# Editing a nanobody against an Aliarcobacter histidine kinase

The binder covered a face of an Aliarcobacter histidine kinase made mostly of β-strands, where aromatic and aliphatic side chains lay among many charged ones. It was a 119-residue nanobody, numbered here sequentially rather than by an antibody scheme.

Target sequence: MNKKVSTILGSFHENQYSQVILNLLTNAKDVLVLRNIDNPSIKIVLDTKKDRSIVYISDNGGGIEEDKKDLIFEPYFTTKQKGSGIGLYMSKMIIEKHFKGKIEVENTKVGATFIVYS

Starting binder: QVQLVESGGGLVQPGGSLRLSCAASGSTSSIHTMGWYRQAPGEQRESVASMLRSGITDYADSVKGRFTISRDNAKNTVALQMNSLKPEDTAVYYCHAVVLDGVDVLYYWGQGTQVTVSS

This is the structural model for those sequences.
């Protein structure tokens, strides 16, 4: 009985992590569609260490204006017509509060790379 | 392209200290993460310490409290201060860099420098 409860709780943590990854992928896809990017691309790289993992989610969607990089993680920030503005904020809270990690973004020549430490 | 050159390895007694340094050249503005891996004979290469551009550090459990990673922004170098060295720290130490190049994540390695902890 205790074994089944522990497994369910482990599944909750995995689901929250997967929700973060899915949200970041959806944001990348939405940017690529909104901006009508030629040859759109999203690439995921996983770099696993003993105690932590790093996930890179990169797109060629043109990046994020430098003055907005910190704002995209604020509650209520959104540039989407139908977005609630809480997806990236919640992703940051899940990663930083629950997994004791960090979520960041870096611009590249062609787009943005989100870096998830967990 | 990024080139990495390590220095500072050598032979020390248990309890001693060494400082490893790694100089990066080439497209250094695109480096996101720098760090150190090590490989002992017969073992897989393992992460020792890393530092992201943001300053976040990560250490293997076996070196926490004994090793400190740092960067010198003016020289594009990363260093590993290794204190309280143990025979188990004997390995080839590799400088490592992660570069964000468009949608690609590229990994670069130095040649490696030997660290031997022995009486």
């Amino acid at each position: 009985m205790n074994k089944k409860v522990s497994t369910i709780l482990g599944s909750f943590h995995e689901n929250q992590y997967s929700q973060v990854i899915l949200n970041l992928l959806t944001n990348a896809k939405d940017v690529l569609v909104l901006r009508n990017i030629d040859n759109p691309s999203i690439k995921i790289v996983l770099d696993t260490k003993k105690d932590r993992s790093i996930v890179y989610i990169s797109d060629n969607g043109g990046g994020i204006e430098e003055d907005k990089k910190d704002l995209i993680f604020e509650p209520y920030f959104t540039t989407k017509q139908k977005g609630s503005g809480i997806g990236l904020y919640m992703s940051k809270m899940i990663i930083e509060k629950h997994f004791k990690g960090k979520i960041e973004v870096e611009n590249t020549k062609v787009g943005a790379t989100f870096i998830v430490y967990s | 392209q990024v080139q990495l050159v390590e220095s500072g390895g050598g032979l020390v007694q248990p309890g001693g200290s060494l400082r490893l340094s790694c100089a990066a050249s080439g497209s250094t503005s695109s480096i996101h993460t720098m760090g150190w891996y090590r490989q002992a004979p017969g073992e897989q290469r393992e992460s020792v310490a890393s530092m992201l551009r943001s300053g976040i550090t990560d250490y293997a459990d076996s070196v926490k409290g004994r090793f400190t990673i740092s960067r010198d922004n003016a020289k594009n170098t990363v260093a590993l201060q290794m204190n309280s060295l143990k025979p188990e720290d004997t390995a080839v130490y590799y400088c490592h860099a992660v570069v964000l190049d468009g949608v690609d994540v590229l990994y670069y390695w130095g040649q490696g420098t030997q660290v031997t902890v022995s009486s």

Every structure and effect described here was computed by prediction, not measured. Each candidate was built on the parent sequence, the best design up to that point, and compared with it. Edits were carried forward only where stated.

## The binder loops around target Tyr56 and Glu104

The first candidate, L100N, replaced a CDR3 leucine that rested on target Tyr56, Glu106 and Thr113. The edit was predicted to weaken binding greatly. No reliable pose emerged, but a polar amide plausibly made a poor substitute for a hydrocarbon against the tyrosine ring.

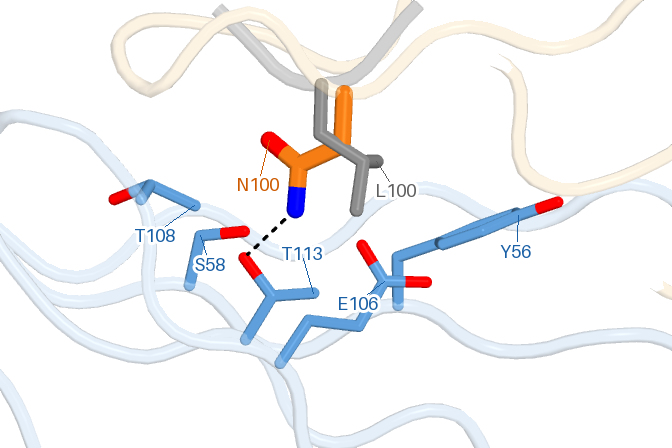
L100N near target Tyr56, Glu106 and Thr113, with the old side chain gray, the new one orange and target residues blue. The close-ups each come from a single predicted structure, whose polar contacts are dashed; the text follows the consensus of the predictions, so the two can differ.

Binder Val105 lay against target Val45 and Tyr56. Binding was modelled for V105W, which hurt it badly. The complex could not be placed with confidence; the indole may have been too large for a space that suited valine.

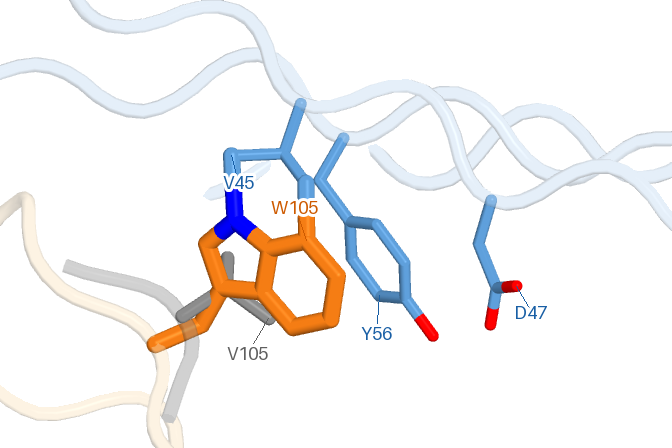
V105W beside target Val45, Asp47 and Tyr56.

S54R and D58S changed two CDR2 residues: Ser54 hydrogen-bonded to target Glu104, and Asp58 formed a salt bridge with target Arg52. This candidate was predicted to associate much less readily than the parent sequence. Its pose was uncertain, and losing either polar contact could have contributed.

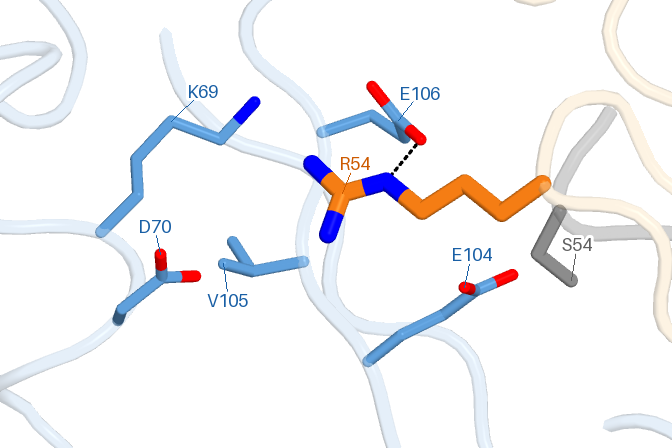
S54R with target Glu104, Val105 and Glu106.

L100F put an aromatic ring in place of the leucine touching target Tyr56, Glu106 and Thr113. Predicted binding weakened. No dependable pose was found, but the result suggested that hydrophobicity alone was insufficient here and that shape mattered too.

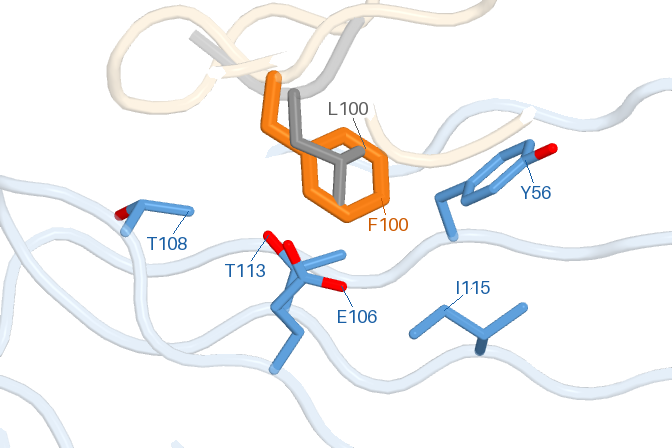
L100F among target Tyr56, Glu106, Thr113 and Ile115.

H32L and S54V replaced the CDR1 histidine lying on target Glu106 and Ile115, and the serine bonded to target Glu104. One would expect this variant to bind far more weakly. Its placement was unresolved. Two nonpolar side chains may have suited the acidic patch poorly, though their effects could not be separated.

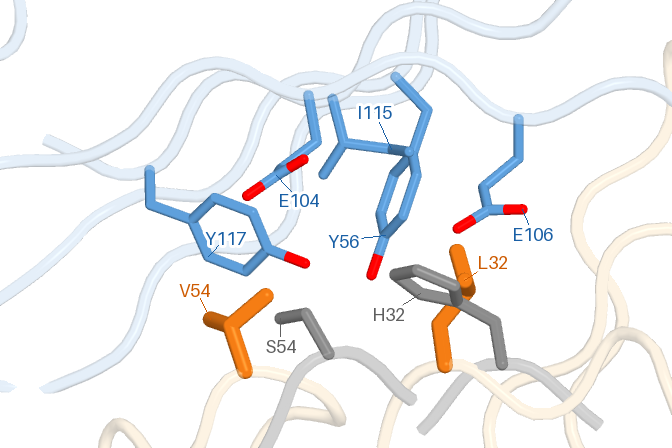
H32L and S54V near target Glu104, Glu106 and Ile115.

## Target Tyr117 and the flanks of CDR3

Binder Leu52 leaned on target Tyr117, while binder Val103 contacted target Lys43, Ser58, Asp59 and Asn60. The candidate with L52V and V103L probably bound much better, according to the prediction, and became the parent sequence. Leu103 kept valine's contacts and also reached target Val110, whereas Val52 only grazed target Glu104 and Tyr117. Binder His32 gave up target Ile115 and hydrogen-bonded to Tyr117. Longer reach at 103 and less bulk at 52 were both plausible causes.

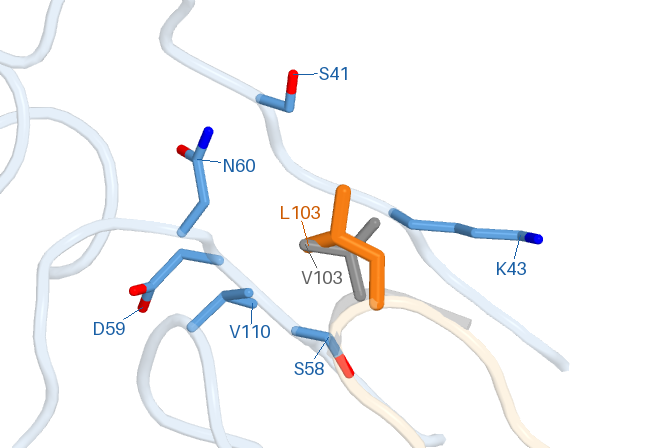
V103L with target Lys43, Ser58, Asp59, Asn60 and Val110.

L100A and D104L altered the leucine over target Tyr56 and the binder aspartate paired with target Lys43. Together they sharply weakened predicted binding. No trustworthy pose resulted; the pair presumably sacrificed both nonpolar packing and a salt bridge.

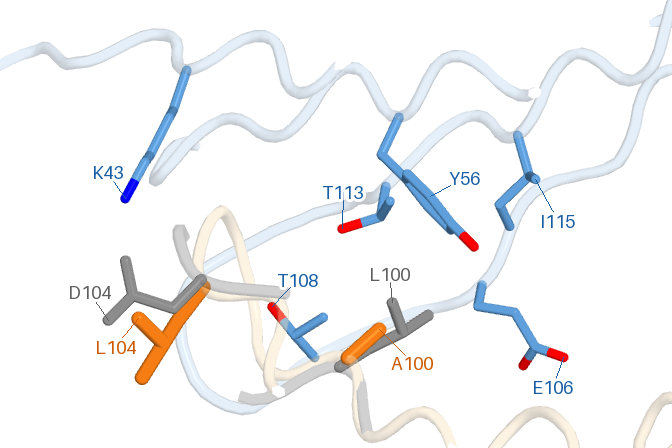
L100A and D104L laid onto the parent sequence's pose, near target Lys43, Tyr56 and Thr113.

Binding was next modelled for V52F with Y107R. Binder Val52 had scarcely met target Glu104 and Tyr117, while binder Tyr107 had touched and hydrogen-bonded to target Asp47. The edits hurt predicted binding severely. Phe52 contacted target Ile54 and Tyr117, Arg107 formed a salt bridge with Asp47, and binder Asp58 engaged Tyr117. However, the binder's His32 lost its bond to Tyr117 and its Leu103 left target Val110, suggesting that the new contacts displaced useful ones.

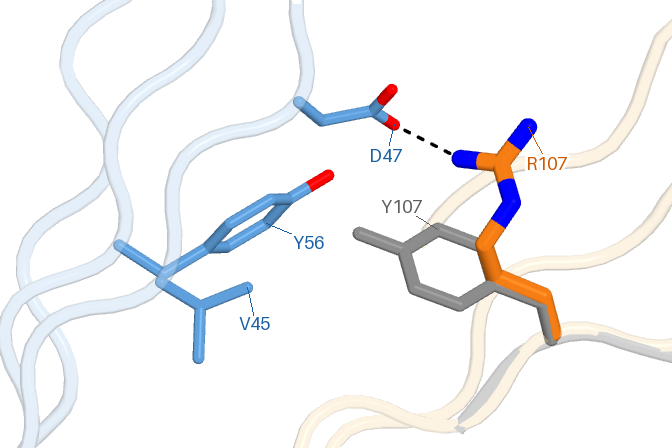
Y107R beside target Val45, Asp47 and Tyr56.

Another candidate combined V52F, at that lightly touching valine, with L103V, at the leucine spanning target Lys43 to Val110. It was predicted to associate less readily than the parent sequence. Phe52 again met target Ile54 and Tyr117, and binder His32 regained target Ile115. Val103 fell short of target Val110, and binder Asp101 lost a salt bridge to target Lys109. A looser CDR3 hold may have contributed, but the phenylalanine could also have been responsible.

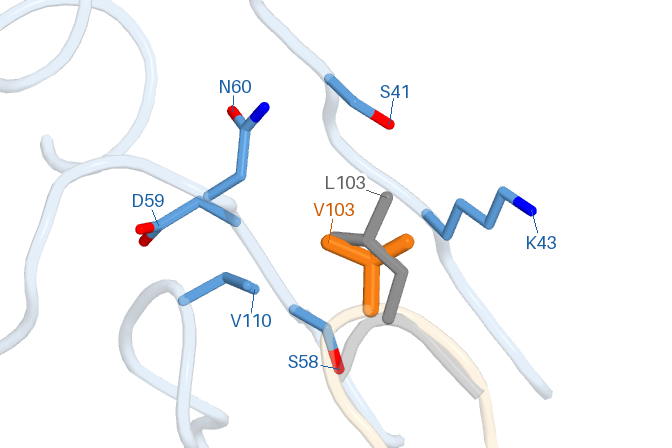
L103V with target Lys43, Ser58, Asp59, Asn60 and Val110.

## The acidic side chains and the neighboring sheet

By now binder Ser54 made only faint contact with target Glu104, and binder Tyr107 still bonded to target Asp47. S54N with Y107H strengthened predicted binding, and both edits entered the parent sequence. Asn54 hydrogen-bonded to Glu104, while His107 just brushed Asp47. Binder His32 recovered target Ile115, and binder Leu103 let go of target Asn60. The longer amide may have reached the carboxylate more easily than serine, although neither edit was tested alone.

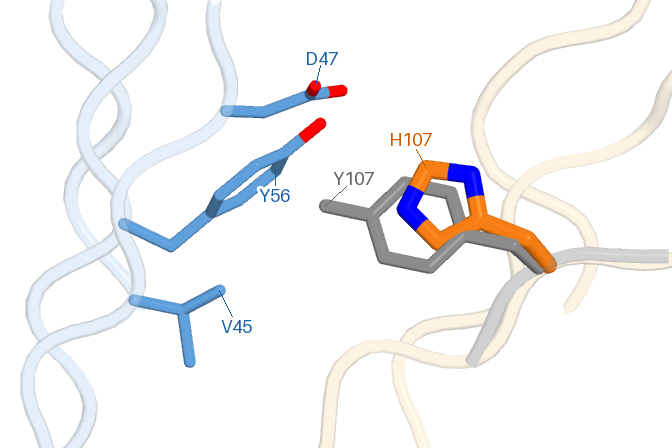
Y107H near target Val45, Asp47 and Tyr56.

R53A removed the CDR2 arginine that formed a salt bridge with target Glu106. One would expect the variant to bind more weakly. Ala53 made no lasting contact with the target, so arginine's length, charge or both had probably been useful.

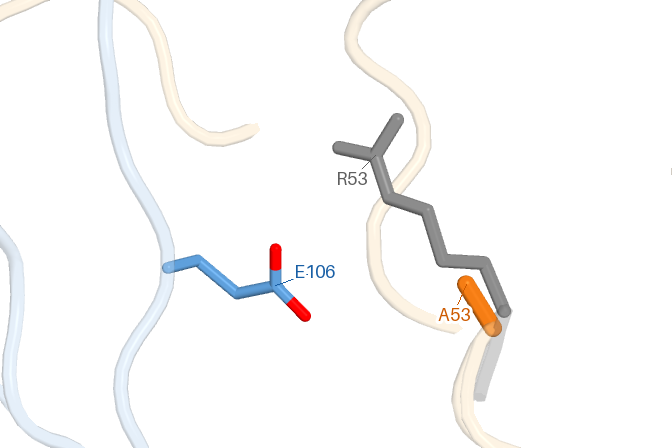
R53A opposite target Glu106.

L100V shortened the binder side chain resting on target Tyr56, Glu106 and Thr113. The prediction was that it probably bound far worse. With no credible pose to inspect, the likeliest inference was that valine could not fill the space as leucine had.

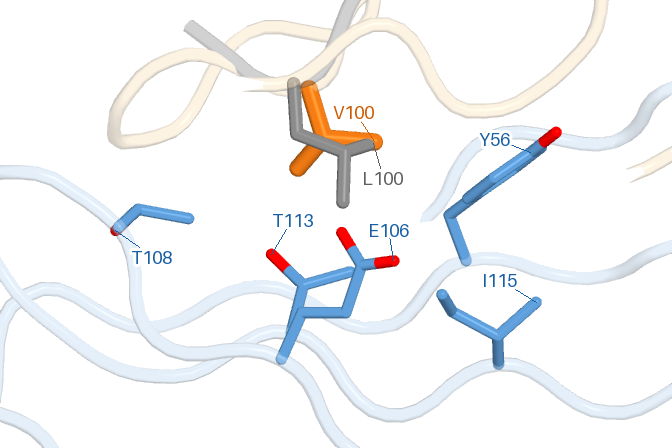
L100V among target Tyr56, Glu106, Thr113 and Ile115.

V52R and D104Y replaced the valine skimming target Glu104 and Tyr117 and the aspartate bridging to target Lys43. Predicted binding fell steeply. Arg52 of the binder gained a salt bridge to Glu104 and a hydrogen bond to Tyr117, and binder Ser47 and Tyr59 met target Lys50. Yet Tyr104 merely lay against Lys43, binder His32 lost a hydrogen bond to Glu104, and binder Asp58 parted from target Arg52. The gains apparently could not offset these losses.

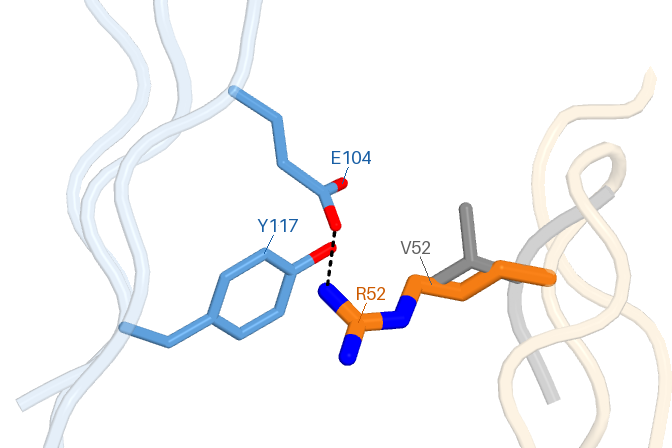
V52R with target Glu104 and Tyr117.

Binding was then modelled for V52S, at the same valine on the fringe of target Glu104 and Tyr117. The edit helped predicted binding and joined the parent sequence. Ser52 hydrogen-bonded to Glu104, and binder His32 settled against that residue. The binder's Arg53 packed against target Glu106, to which Asn54 added a hydrogen bond. A small hydroxyl seemed to satisfy the carboxylate while leaving its neighbors room.

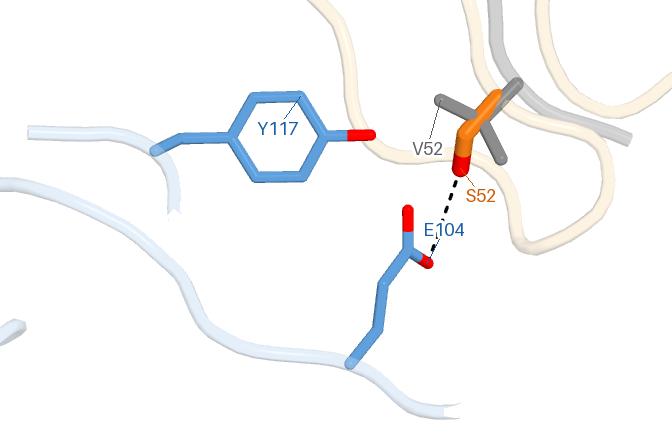
V52S with target Glu104 and Tyr117.

S50G and L100Y changed a serine hydrogen-bonded to target Lys49 and the leucine over target Tyr56. The candidate was predicted to associate far less readily than the parent sequence, and its pose remained undetermined. Glycine could not supply the side-chain bond, and tyrosine may have fitted poorly, as phenylalanine had seemed to.

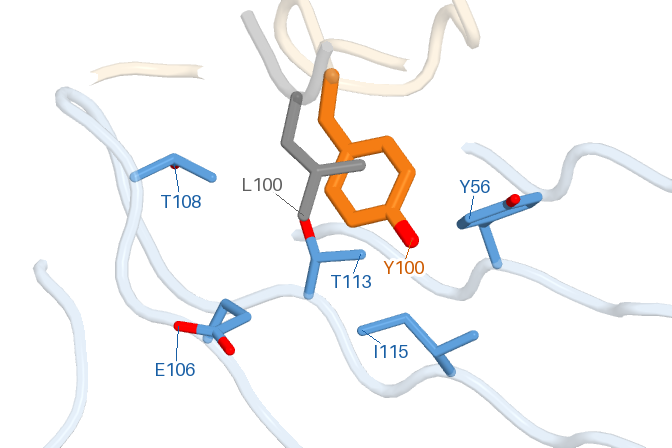
L100Y laid onto the parent sequence's pose, near target Tyr56, Glu106 and Thr113.

Binder Arg53 now lay against target Glu106, and binder His107 hydrogen-bonded to target Asp47. R53P with H107R greatly weakened predicted binding. Pro53 hardly reached Glu106, while Arg107 formed a salt bridge with Asp47. The binder's His32 stopped packing against target Glu104, and its Leu103 lost target Val110. Proline may have distorted CDR2, or arginine may have shifted CDR3.

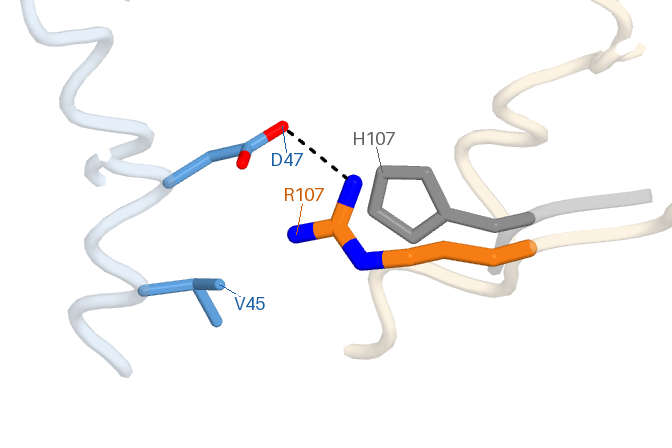
H107R beside target Val45 and Asp47.

## What the target asked of a binder

The best design carried L52S, S54N, V103L and Y107H. It had a confidently modelled interface and was predicted to bind much better than the starting nanobody.

Final binder: QVQLVESGGGLVQPGGSLRLSCAASGSTSSIHTMGWYRQAPGEQRESVASMSRNGITDYADSVKGRFTISRDNAKNTVALQMNSLKPEDTAVYYCHAVVLDGLDVLHYWGQGTQVTVSS

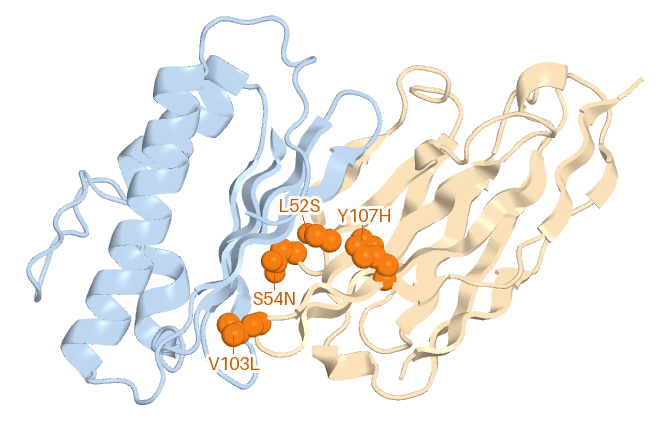
The final complex, with the target pale blue, the binder pale orange and the side chains that differ from the start as orange spheres.

The predictions favored aliphatic side chains of particular sizes in CDR3. Binder Val98, Leu100 and Val105 covered target Tyr56, and Leu103 extended to target Val110. Asparagine, phenylalanine and valine each fared worse than leucine at 100, and tryptophan fared much worse than valine at 105.

Around target Glu104 and Glu106, they favored hydrogen-bonding side chains: binder His32, a small Ser52 and Asn54, with the long Arg53 alongside. At the margins, the preferred design paired binder Asp58, Asp101 and Asp104 with target Arg52, Lys109 and Lys43 respectively, while binder Ser50 and His107 hydrogen-bonded to target Lys49 and Asp47.

The predictions argued against shortening Arg53 to alanine and, from paired edits only, against bulk at 52, arginine at 107 and removal of Asp58 or Asp104. Every candidate that introduced a salt bridge through a new arginine also lost contacts elsewhere and was predicted to bind much worse, so the results favored polar contacts that preserved the surrounding fit.